# Shaping a nanobody against a SLAP domain-containing protein

Our target is a SLAP domain-containing protein from Cytobacillus, and the sequence we use may be just one domain of it. The site spans a helical stretch, several strands and the loops beside them, and it mixes charged side chains with hydrophobic ones.

Here is the target: MHSLVFQEKWASTLSEKDRKEIEGIYSQSVPHLQKGMIGFTSIWQAKNHREDLLISVLIQNTTKEAFVLEHTVVSYLAEDGTQLAQHIFTTNQIHVEPNTSMPWTFIFPGAGDVLERGAGRLVLVD

And here is our starting binder, a nanobody of 123 residues: QLQLQESGPGLVKPSETLSLTCTVSGGSVTDISFQLGWIRQPPGKGLEWIGHIKYRGSTKYNPSLENRVTISVDTSKNQFSLKLSSVTAADTAVYYCARMRGLPDEDHVFDVRGQGTLVTVSS

Predicted complex (target, then binder):
Amino acid sequence: MHSLVFQEKWASTLSEKDRKEIEGIYSQSVPHLQKGMIGFTSIWQAKNHREDLLISVLIQNTTKEAFVLEHTVVSYLAEDGTQLAQHIFTTNQIHVEPNTSMPWTFIFPGAGDVLERGAGRLVLVD
Amino acid sequence: QLQLQESGPGLVKPSETLSLTCTVSGGSVTDISFQLGWIRQPPGKGLEWIGHIKYRGSTKYNPSLENRVTISVDTSKNQFSLKLSSVTAADTAVYYCARMRGLPDEDHVFDVRGQGTLVTVSS
């Protein structure tokens, strides 16, 4: 059984409207999840005052092992497959259990201009 | 689809008040899920957050500007505004209104902004 889980900091930060939007994205995505992989389903893209690119996704784990971010290479791709940004992520804040989806924001330092290119998608490179 | 457009004078004299208005379309300034804010970019420098307001919620300002800044909402015109008093040449910048987004552990995040308007402070 696959489930949607929010970390405490997401639950306390999200407005009701934003939470329902994420729940809707989750519900729409579940029928199309491929087994045995880590997937990213897009939620939002944004920029901060440091000119970083912020990409919010559902991390969707259909594998039999927990997913963590340890020296993990993630790319942000345009629709045509062009790499717009890439970064290596390590944090102890992510632990996505098997058969679990969890929202998370990946931050690409200095890549804020990419926001003007329109929507893209995250892929796990490693 | 939410759109934001800045309007106001492009030239302001030193010591006077800079006053800008942002017109909101494709959404309402009374939507309690929106954080509506102002950011600026001085020539050749990075973006600086000025402040934001949430309808019937908190208003927050950049501490370096808070003594001079007021952000307010006009629900009848679906607009929100910026007033920055006692301006100097240092306040010359491109000013943007924006929808700010609340994300965990991140301040001053925006996902929609206007085209921007240059305000020059000069005699």

Every structure and outcome you will meet is a computational prediction about the interface, and none has been measured. Residues are numbered sequentially along each chain, without an antibody numbering scheme.

The binder makes most of its contacts through its CDR3 loop, with others from CDR1 and the framework. Each round starts from the best design so far, which we call the parent sequence.

## Round 1: Asp31→Gly + Asp111→Ala

We begin in both loops at once. The binder's Asp31, in CDR1, forms a salt bridge with target Lys17, while its Asp111, in CDR3, rests against target Ala46.

Placed in the parent sequence, Asp31→Gly + Asp111→Ala shifts predicted binding unfavorably. The alanine still meets target Ala46, but the glycine has no lasting contact, and the binder's Arg99 now lies near target Lys17, positive beside positive. Trading an attraction for a repulsion is a plausible cause, though we cannot separate the two changes. We keep neither.

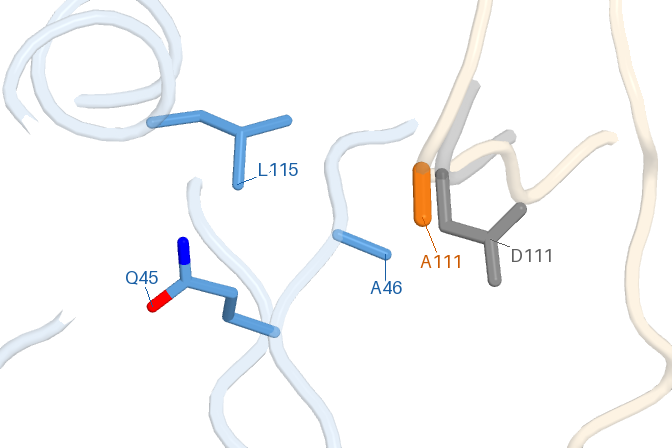
Asp111→Ala beside target Gln45, Ala46 and Leu115, with the old side chain in gray, the new one in orange and target residues in blue. These views use one predicted model apiece and draw its polar contacts as dashes; a bond that most other predictions lack is treated as absent in the text.

## Round 2: Phe110→Met

The binder's Phe110, in CDR3, holds target Lys47 in two ways: their backbones share a hydrogen bond, and the residues pack together.

Predicted binding after Phe110→Met is weaker. Methionine keeps both interactions, so the contacts alone don't explain the drop. Perhaps a flexible chain covers the lysine's hydrocarbon stem less well than a flat, rigid ring does. Phenylalanine stays.

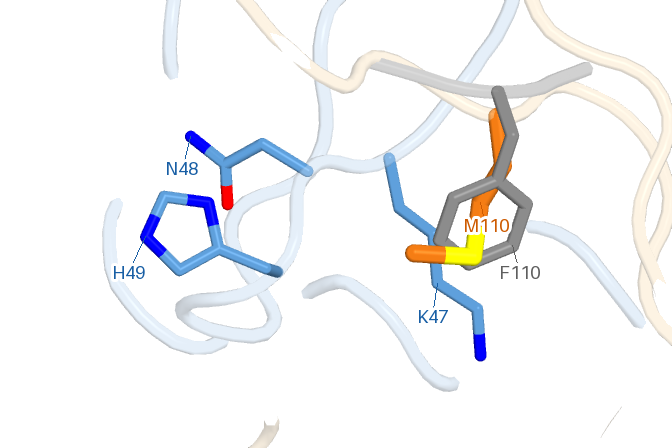
Phe110→Met with target Lys47, Asn48 and His49.

## Round 3: Phe110→Asp

Now we replace that same ring, lying against target Lys47, with a short acidic side chain.

In the Phe110→Asp variant, the modelled interaction is greatly weakened, and the binder can no longer be placed on the target with confidence. You might expect an acid to suit a neighboring lysine, but the likelier reading is that this spot needs nonpolar surface, which aspartate hardly offers. The parent sequence stands.

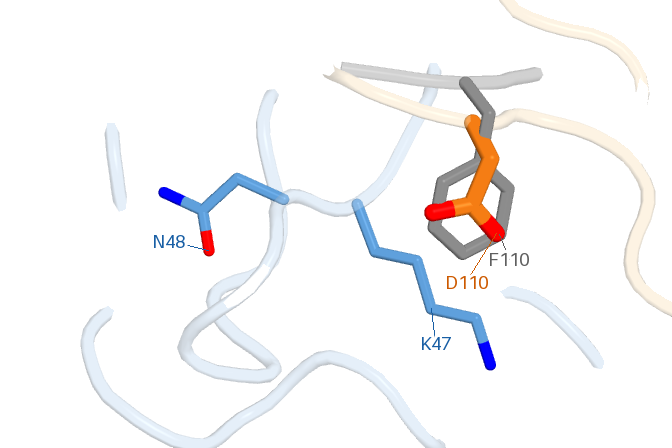
Phe110→Asp with target Lys47 and Asn48.

## Round 4: Pro104→Leu

Elsewhere in CDR3, the binder's Pro104 nestles against the target's helical residues Lys9, Trp10 and Thr13.

Pro104→Leu is predicted to weaken binding severely. There is no reliable bound arrangement from which to read new contacts. Both residues are nonpolar, so I infer that shape matters: proline is compact and restrains the backbone, whereas leucine reaches farther and frees the loop. We keep proline.

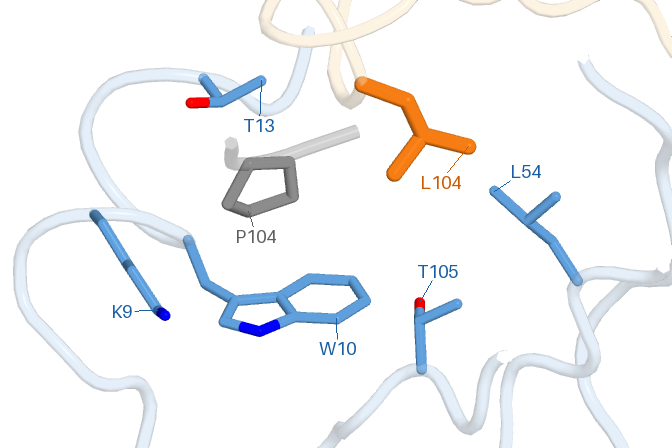
Pro104→Leu, with the variant laid onto the earlier design's pose, beside target Lys9, Trp10, Thr13, Leu54 and Thr105.

## Round 5: Ser33→Ile

Back in CDR1, the binder's small, polar Ser33 leans on target Lys17. We make it a branched hydrophobic residue.

The Ser33→Ile variant is predicted to engage the target about as strongly as the parent sequence does. Isoleucine finds no steady partner, which suggests that the serine's contact with the lysine is worth little in this design. With nothing gained, serine remains.

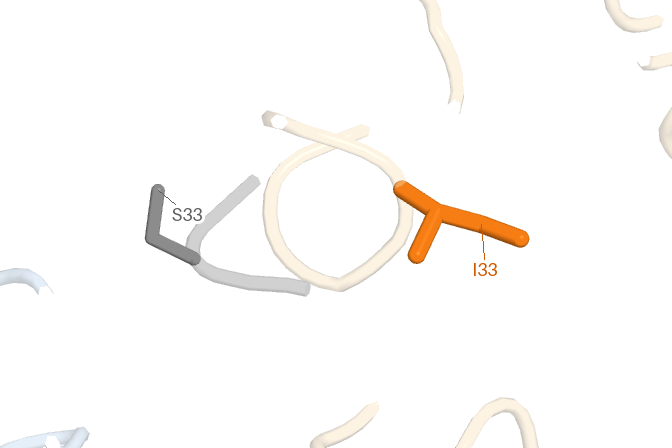
Ser33→Ile, with the old binder laid onto the new pose and no target residue close enough to draw.

## Round 6: Val109→Lys + Phe110→Ile

Here two CDR3 neighbors change together. The binder's Val109 touches target Leu54, and its Phe110 lies along target Lys47.

Val109→Lys + Phe110→Ile is expected to impair binding greatly, and the model settles on no trustworthy complex. The pair brings a charge toward a hydrophobic strand residue and also removes the aromatic ring. Either could be costly, and we can't divide the blame. Both are set aside.

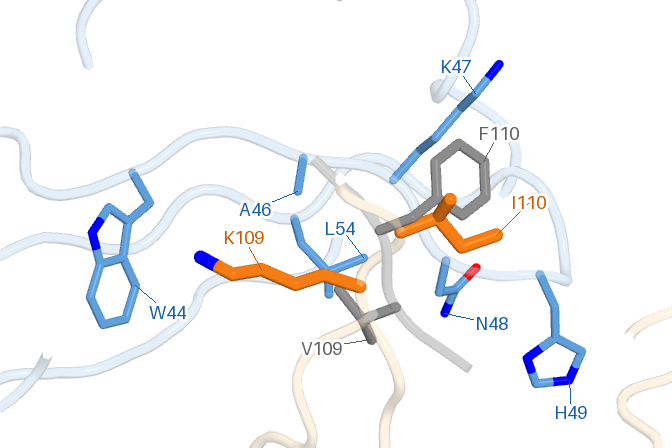
Val109→Lys + Phe110→Ile with target Trp44, Ala46, Lys47, Asn48, His49 and Leu54.

## Round 7: Met100→Phe

The binder's Met100 sits near the start of CDR3 and has no consistent contact with the target.

Met100→Phe, when placed in the parent sequence, shifts computed binding favorably. Phenylalanine has no steady target contact either, so the contacts give us no explanation. The ring may support the loop from within the binder, but that is conjecture. We carry this change forward.

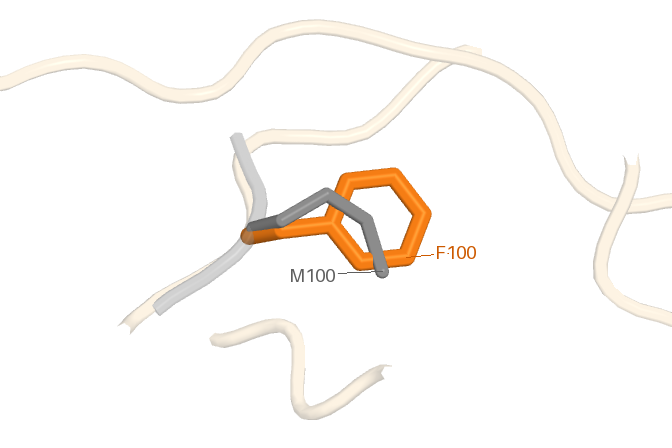
Met100→Phe, with no target residue near enough to be shown.

## Round 8: Val109→Ala

Next we trim the binder's Val109, the CDR3 residue that sits against target Leu54.

Modelled binding after Val109→Ala is about the same. Alanine only grazes target Ala46, Lys47, Asn48 and Leu54, while the binder's Glu106 picks up a hydrogen bond to target Asn48. Either valine's extra bulk contributes little, or that bond makes up for it. The parent sequence keeps valine.

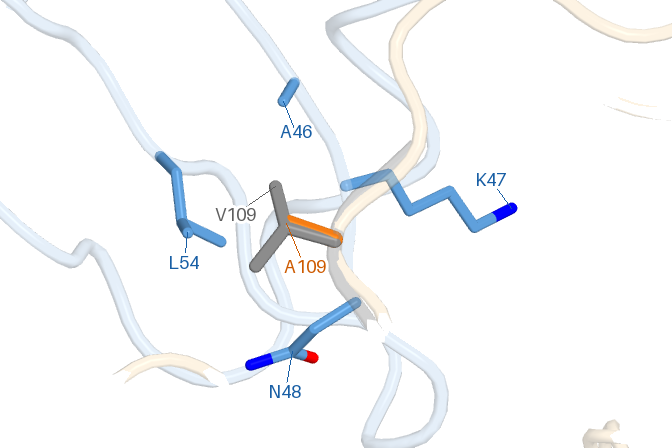
Val109→Ala with target Ala46, Lys47, Asn48 and Leu54.

## Round 9: Pro104→Leu

We revisit this change with Phe100 now in the binder. Its Pro104 still fits against target Lys9, Trp10 and Thr13.

In the Pro104→Leu variant, the predicted interaction is again much weaker, with no dependable placement of the binder. Seeing this in two backgrounds supports the idea that the loop needs proline's shape or stiffness where it meets the helix. Proline stays.

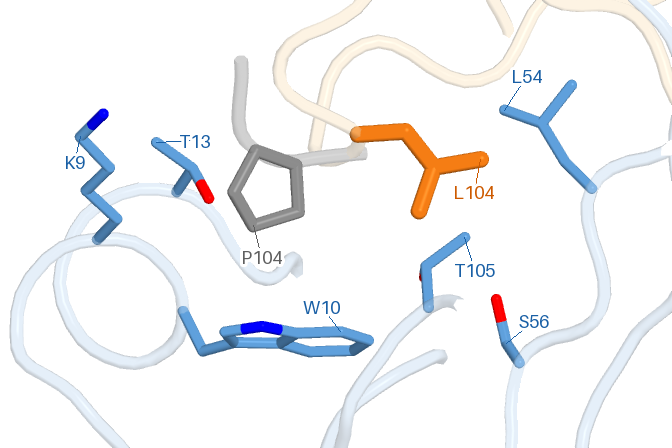
Pro104→Leu with target Lys9, Trp10, Thr13, Leu54, Ser56 and Thr105.

## Round 10: His108→Trp

In the current parent sequence, CDR3's His108 only brushes target Lys47, Asn48 and His49. Tryptophan gives it a larger ring system.

His108→Trp has essentially no effect on predicted binding. The new ring does settle against target His49, but other contacts shuffle. For example, the binder's Glu106 gains a hydrogen bond to target Asn48 and loses touch with target Ile107, and its Val109 moves from target Leu54 to Ala46. The gains and losses may simply cancel, and we leave histidine in place.

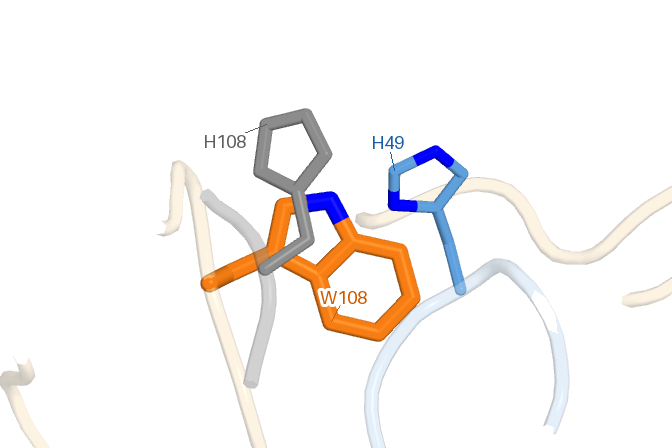
His108→Trp with target His49.

## Round 11: Arg101→Ile

The binder's Arg101, in CDR3, forms a salt bridge with target Asp18 and also lies against target Trp44.

The Arg101→Ile variant is computed to engage the target less strongly than the parent sequence does. Isoleucine preserves the tryptophan contact but cannot pair with the aspartate. The missing salt bridge is the likely cost, so we retain arginine.

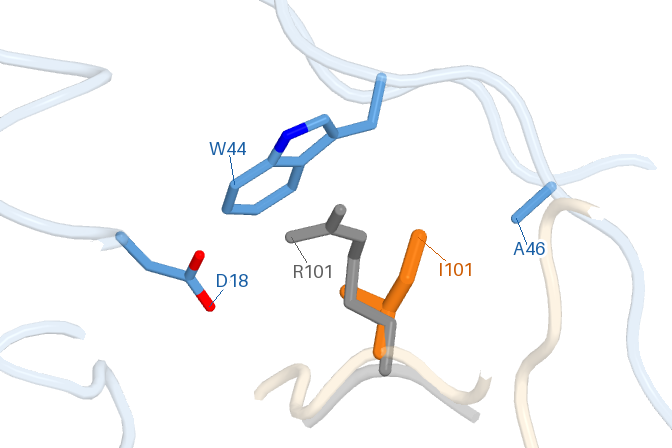
Arg101→Ile with target Asp18, Trp44 and Ala46.

## Round 12: His108→Gln + Phe110→Glu

These two CDR3 positions face the same stretch of the target. The binder's His108 skims target Lys47, Asn48 and His49. Its Phe110 has the backbone bond to target Lys47 and now rests against both that residue and target Asn48.

His108→Gln + Phe110→Glu is expected to impair binding sharply, and no convincing bound structure emerges. An acid in place of the ring recalls round 3, which makes glutamate the natural suspect, although glutamine may contribute. Neither goes forward.

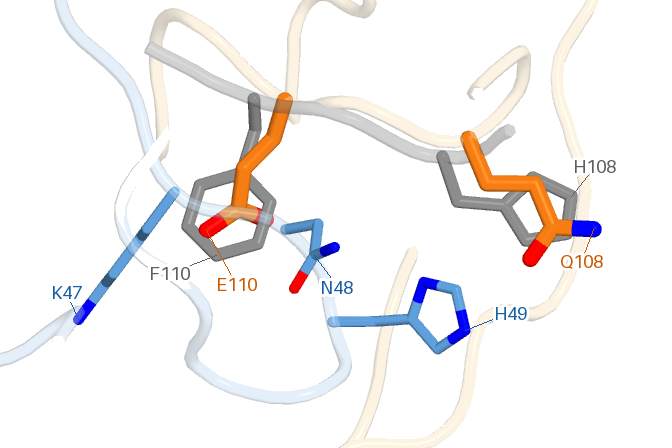
His108→Gln + Phe110→Glu with target Lys47, Asn48 and His49.

## Round 13: Glu106→Val + Val109→Ala

The binder's Glu106, in CDR3, makes a salt bridge with target Arg50 while lying across target Leu54 and Ile107. The binder's Val109 touches the same leucine.

In the parent sequence, Glu106→Val + Val109→Ala shifts predicted binding favorably. The new valine gives up the salt bridge but keeps both hydrophobic contacts, the alanine touches the target only lightly, and the binder's Asp105 gains packing against target Lys9.

Val109→Ala alone is about neutral in round 8, so the gain appears to need Glu106→Val, either by itself or in combination. Plausibly, a nonpolar side chain suits this patch better than a charged one that prefers water. We carry both changes forward.

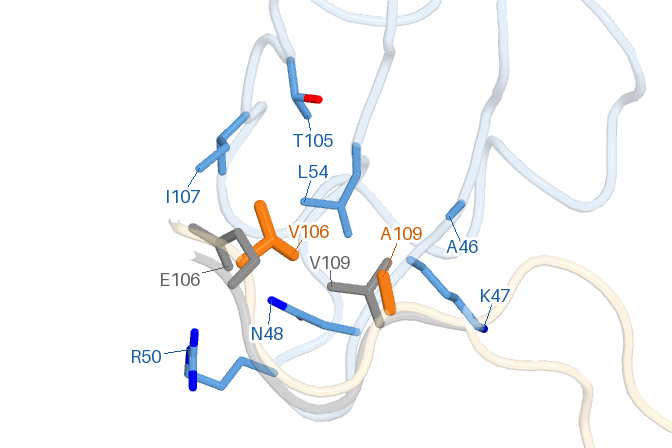
Glu106→Val + Val109→Ala with target Ala46, Lys47, Asn48, Arg50, Leu54, Thr105 and Ile107.

## Round 14: Phe110→Gln

The binder's Phe110 still contacts target Lys47 and Asn48, with its backbone bonded to the lysine's. This time the replacement is polar but uncharged.

Computed binding after Phe110→Gln is weaker. The backbone hydrogen bond survives, but the packing disappears. Meanwhile the binder's framework Arg113 moves against target Lys47 and switches its salt bridge from target Glu116 to Glu51. Apparently neither the backbone bond nor this rearrangement compensates for the ring, which we keep.

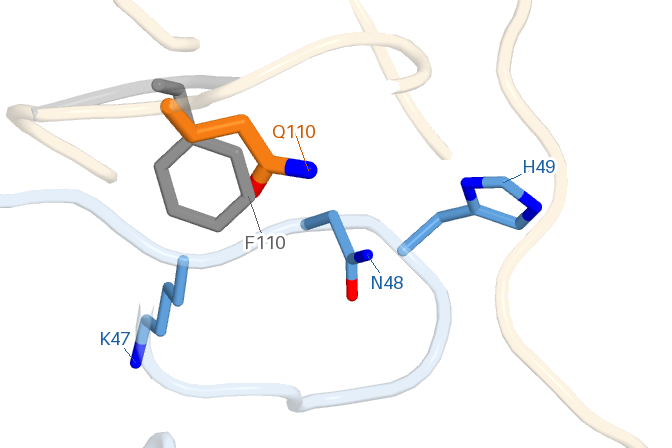
Phe110→Gln with target Lys47, Asn48 and His49.

## Round 15: Leu36→Trp

The binder's Leu36, in CDR1, makes no sustained contact with the target. We put a much larger aromatic residue there.

In the Leu36→Trp variant, the modelled interaction is strengthened. Tryptophan has no steady target contact of its own, but its neighbors change partners. The binder's Ile32 now meets target Ser15, and its Ser33 leaves target Lys17 and hydrogen-bonds to target Asp18. The salt bridge between binder Arg113 and target Glu116 is lost. My inference is that the larger residue repositions CDR1 from behind. This variant becomes the parent sequence.

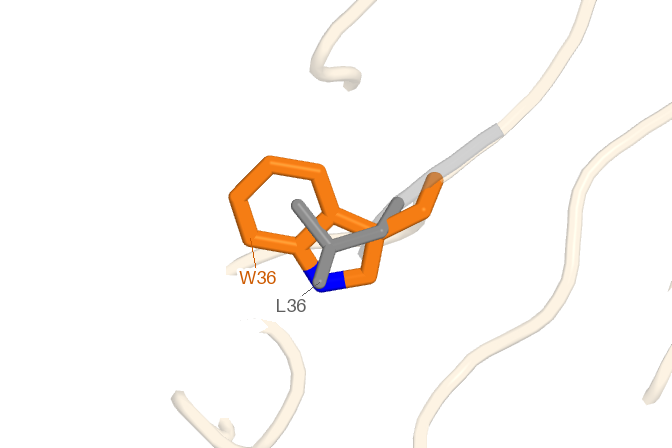
Leu36→Trp, with no target residue close enough to appear.

## Round 16: Ser33→Leu + Gly102→Ser

The binder's Ser33, in CDR1, now hydrogen-bonds to target Ser15 and Asp18. Its Gly102, in CDR3, just reaches target Thr13.

Ser33→Leu + Gly102→Ser weakens predicted binding by a large margin. Leucine lies against target Lys17 without either hydrogen bond, while the new serine only grazes target Thr13.

The effects spread. Binder Leu103 loses target Trp10, binder Val106 loses target Ile107, and binder Ile32 loses target Ser15, as the framework gains contacts with target His49, Glu51 and Glu116. That looks like a binder shifting away from its hydrophobic footholds, though this pair alone can't tell us which change is responsible. We take neither.

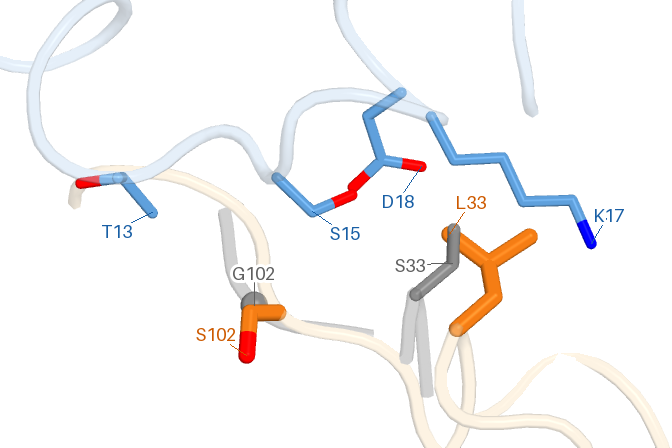
Ser33→Leu + Gly102→Ser with target Thr13, Ser15, Lys17 and Asp18.

## Round 17: Gly102→Ser

Now we change only the binder's Gly102, with its glancing contact to target Thr13.

The Gly102→Ser variant is predicted to engage the target about as strongly as the parent sequence does. Serine makes the same faint contact, and glycine stays.

This points to Ser33→Leu, alone or in combination, as the trouble in round 16. Why, then, is isoleucine tolerated there in round 5? Probably because the serine in that earlier design has no hydrogen bonds to the target to lose.

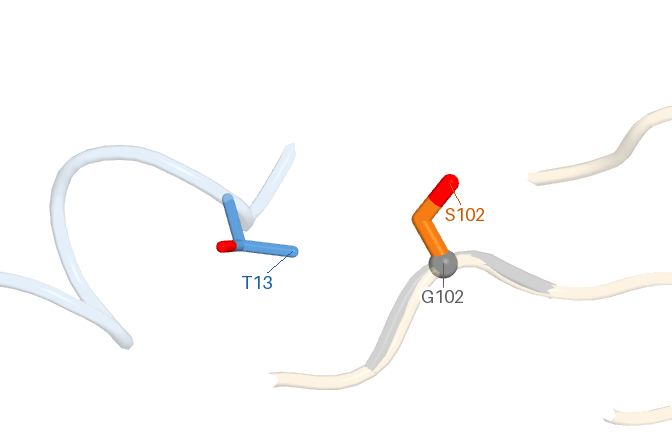
Gly102→Ser with target Thr13.

## The design we arrive at

The best design overall is the one from round 15. It carries Leu36→Trp + Met100→Phe + Glu106→Val + Val109→Ala, its predicted binding is far better than the starting binder's, and its interface is modelled with confidence.

Here is its sequence: QLQLQESGPGLVKPSETLSLTCTVSGGSVTDISFQWGWIRQPPGKGLEWIGHIKYRGSTKYNPSLENRVTISVDTSKNQFSLKLSSVTAADTAVYYCARFRGLPDVDHAFDVRGQGTLVTVSS

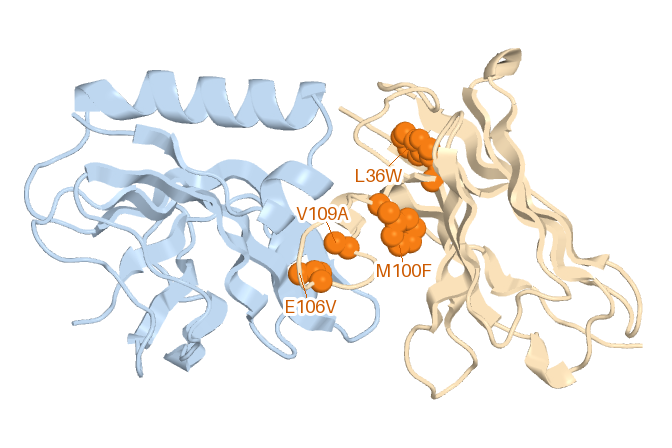
The whole final complex, with the target in pale blue, the binder in pale orange and the side chains that differ from the start as orange spheres.

## What this target wants from a binder

The predictions favor a CDR3 with a nonpolar center. On the binder, that means Leu103 against target Trp10 and Trp44, a compact proline at 104 against the helix, and valine at 106 over target Leu54 and Ile107, tested here together with alanine at 109. At binder position 110 they favor phenylalanine over every replacement tried, with its ring against target Lys47 and Asn48 alongside the backbone hydrogen bond.

Around that center, they favor matched polar partners. Binder Arg101 pairs with target Asp18, and a small hydrogen-bonding serine at binder position 33 reaches target Ser15 and Asp18. The final model also pairs the binder's Asp31, Asp105 and Asp107 with the target's Lys17, Lys9 and Arg50, respectively, though none of those acids is tested alone. Aromatic residues are favored at binder positions 36 and 100, perhaps as supports for the loops, while positions 102, 108 and 109 each tolerate the change tried there on its own.

The predictions argue against replacing the binder's Pro104, putting an acid at 110, removing the charge at 101, or making 33 bulky and hydrophobic once its hydrogen bonds have formed.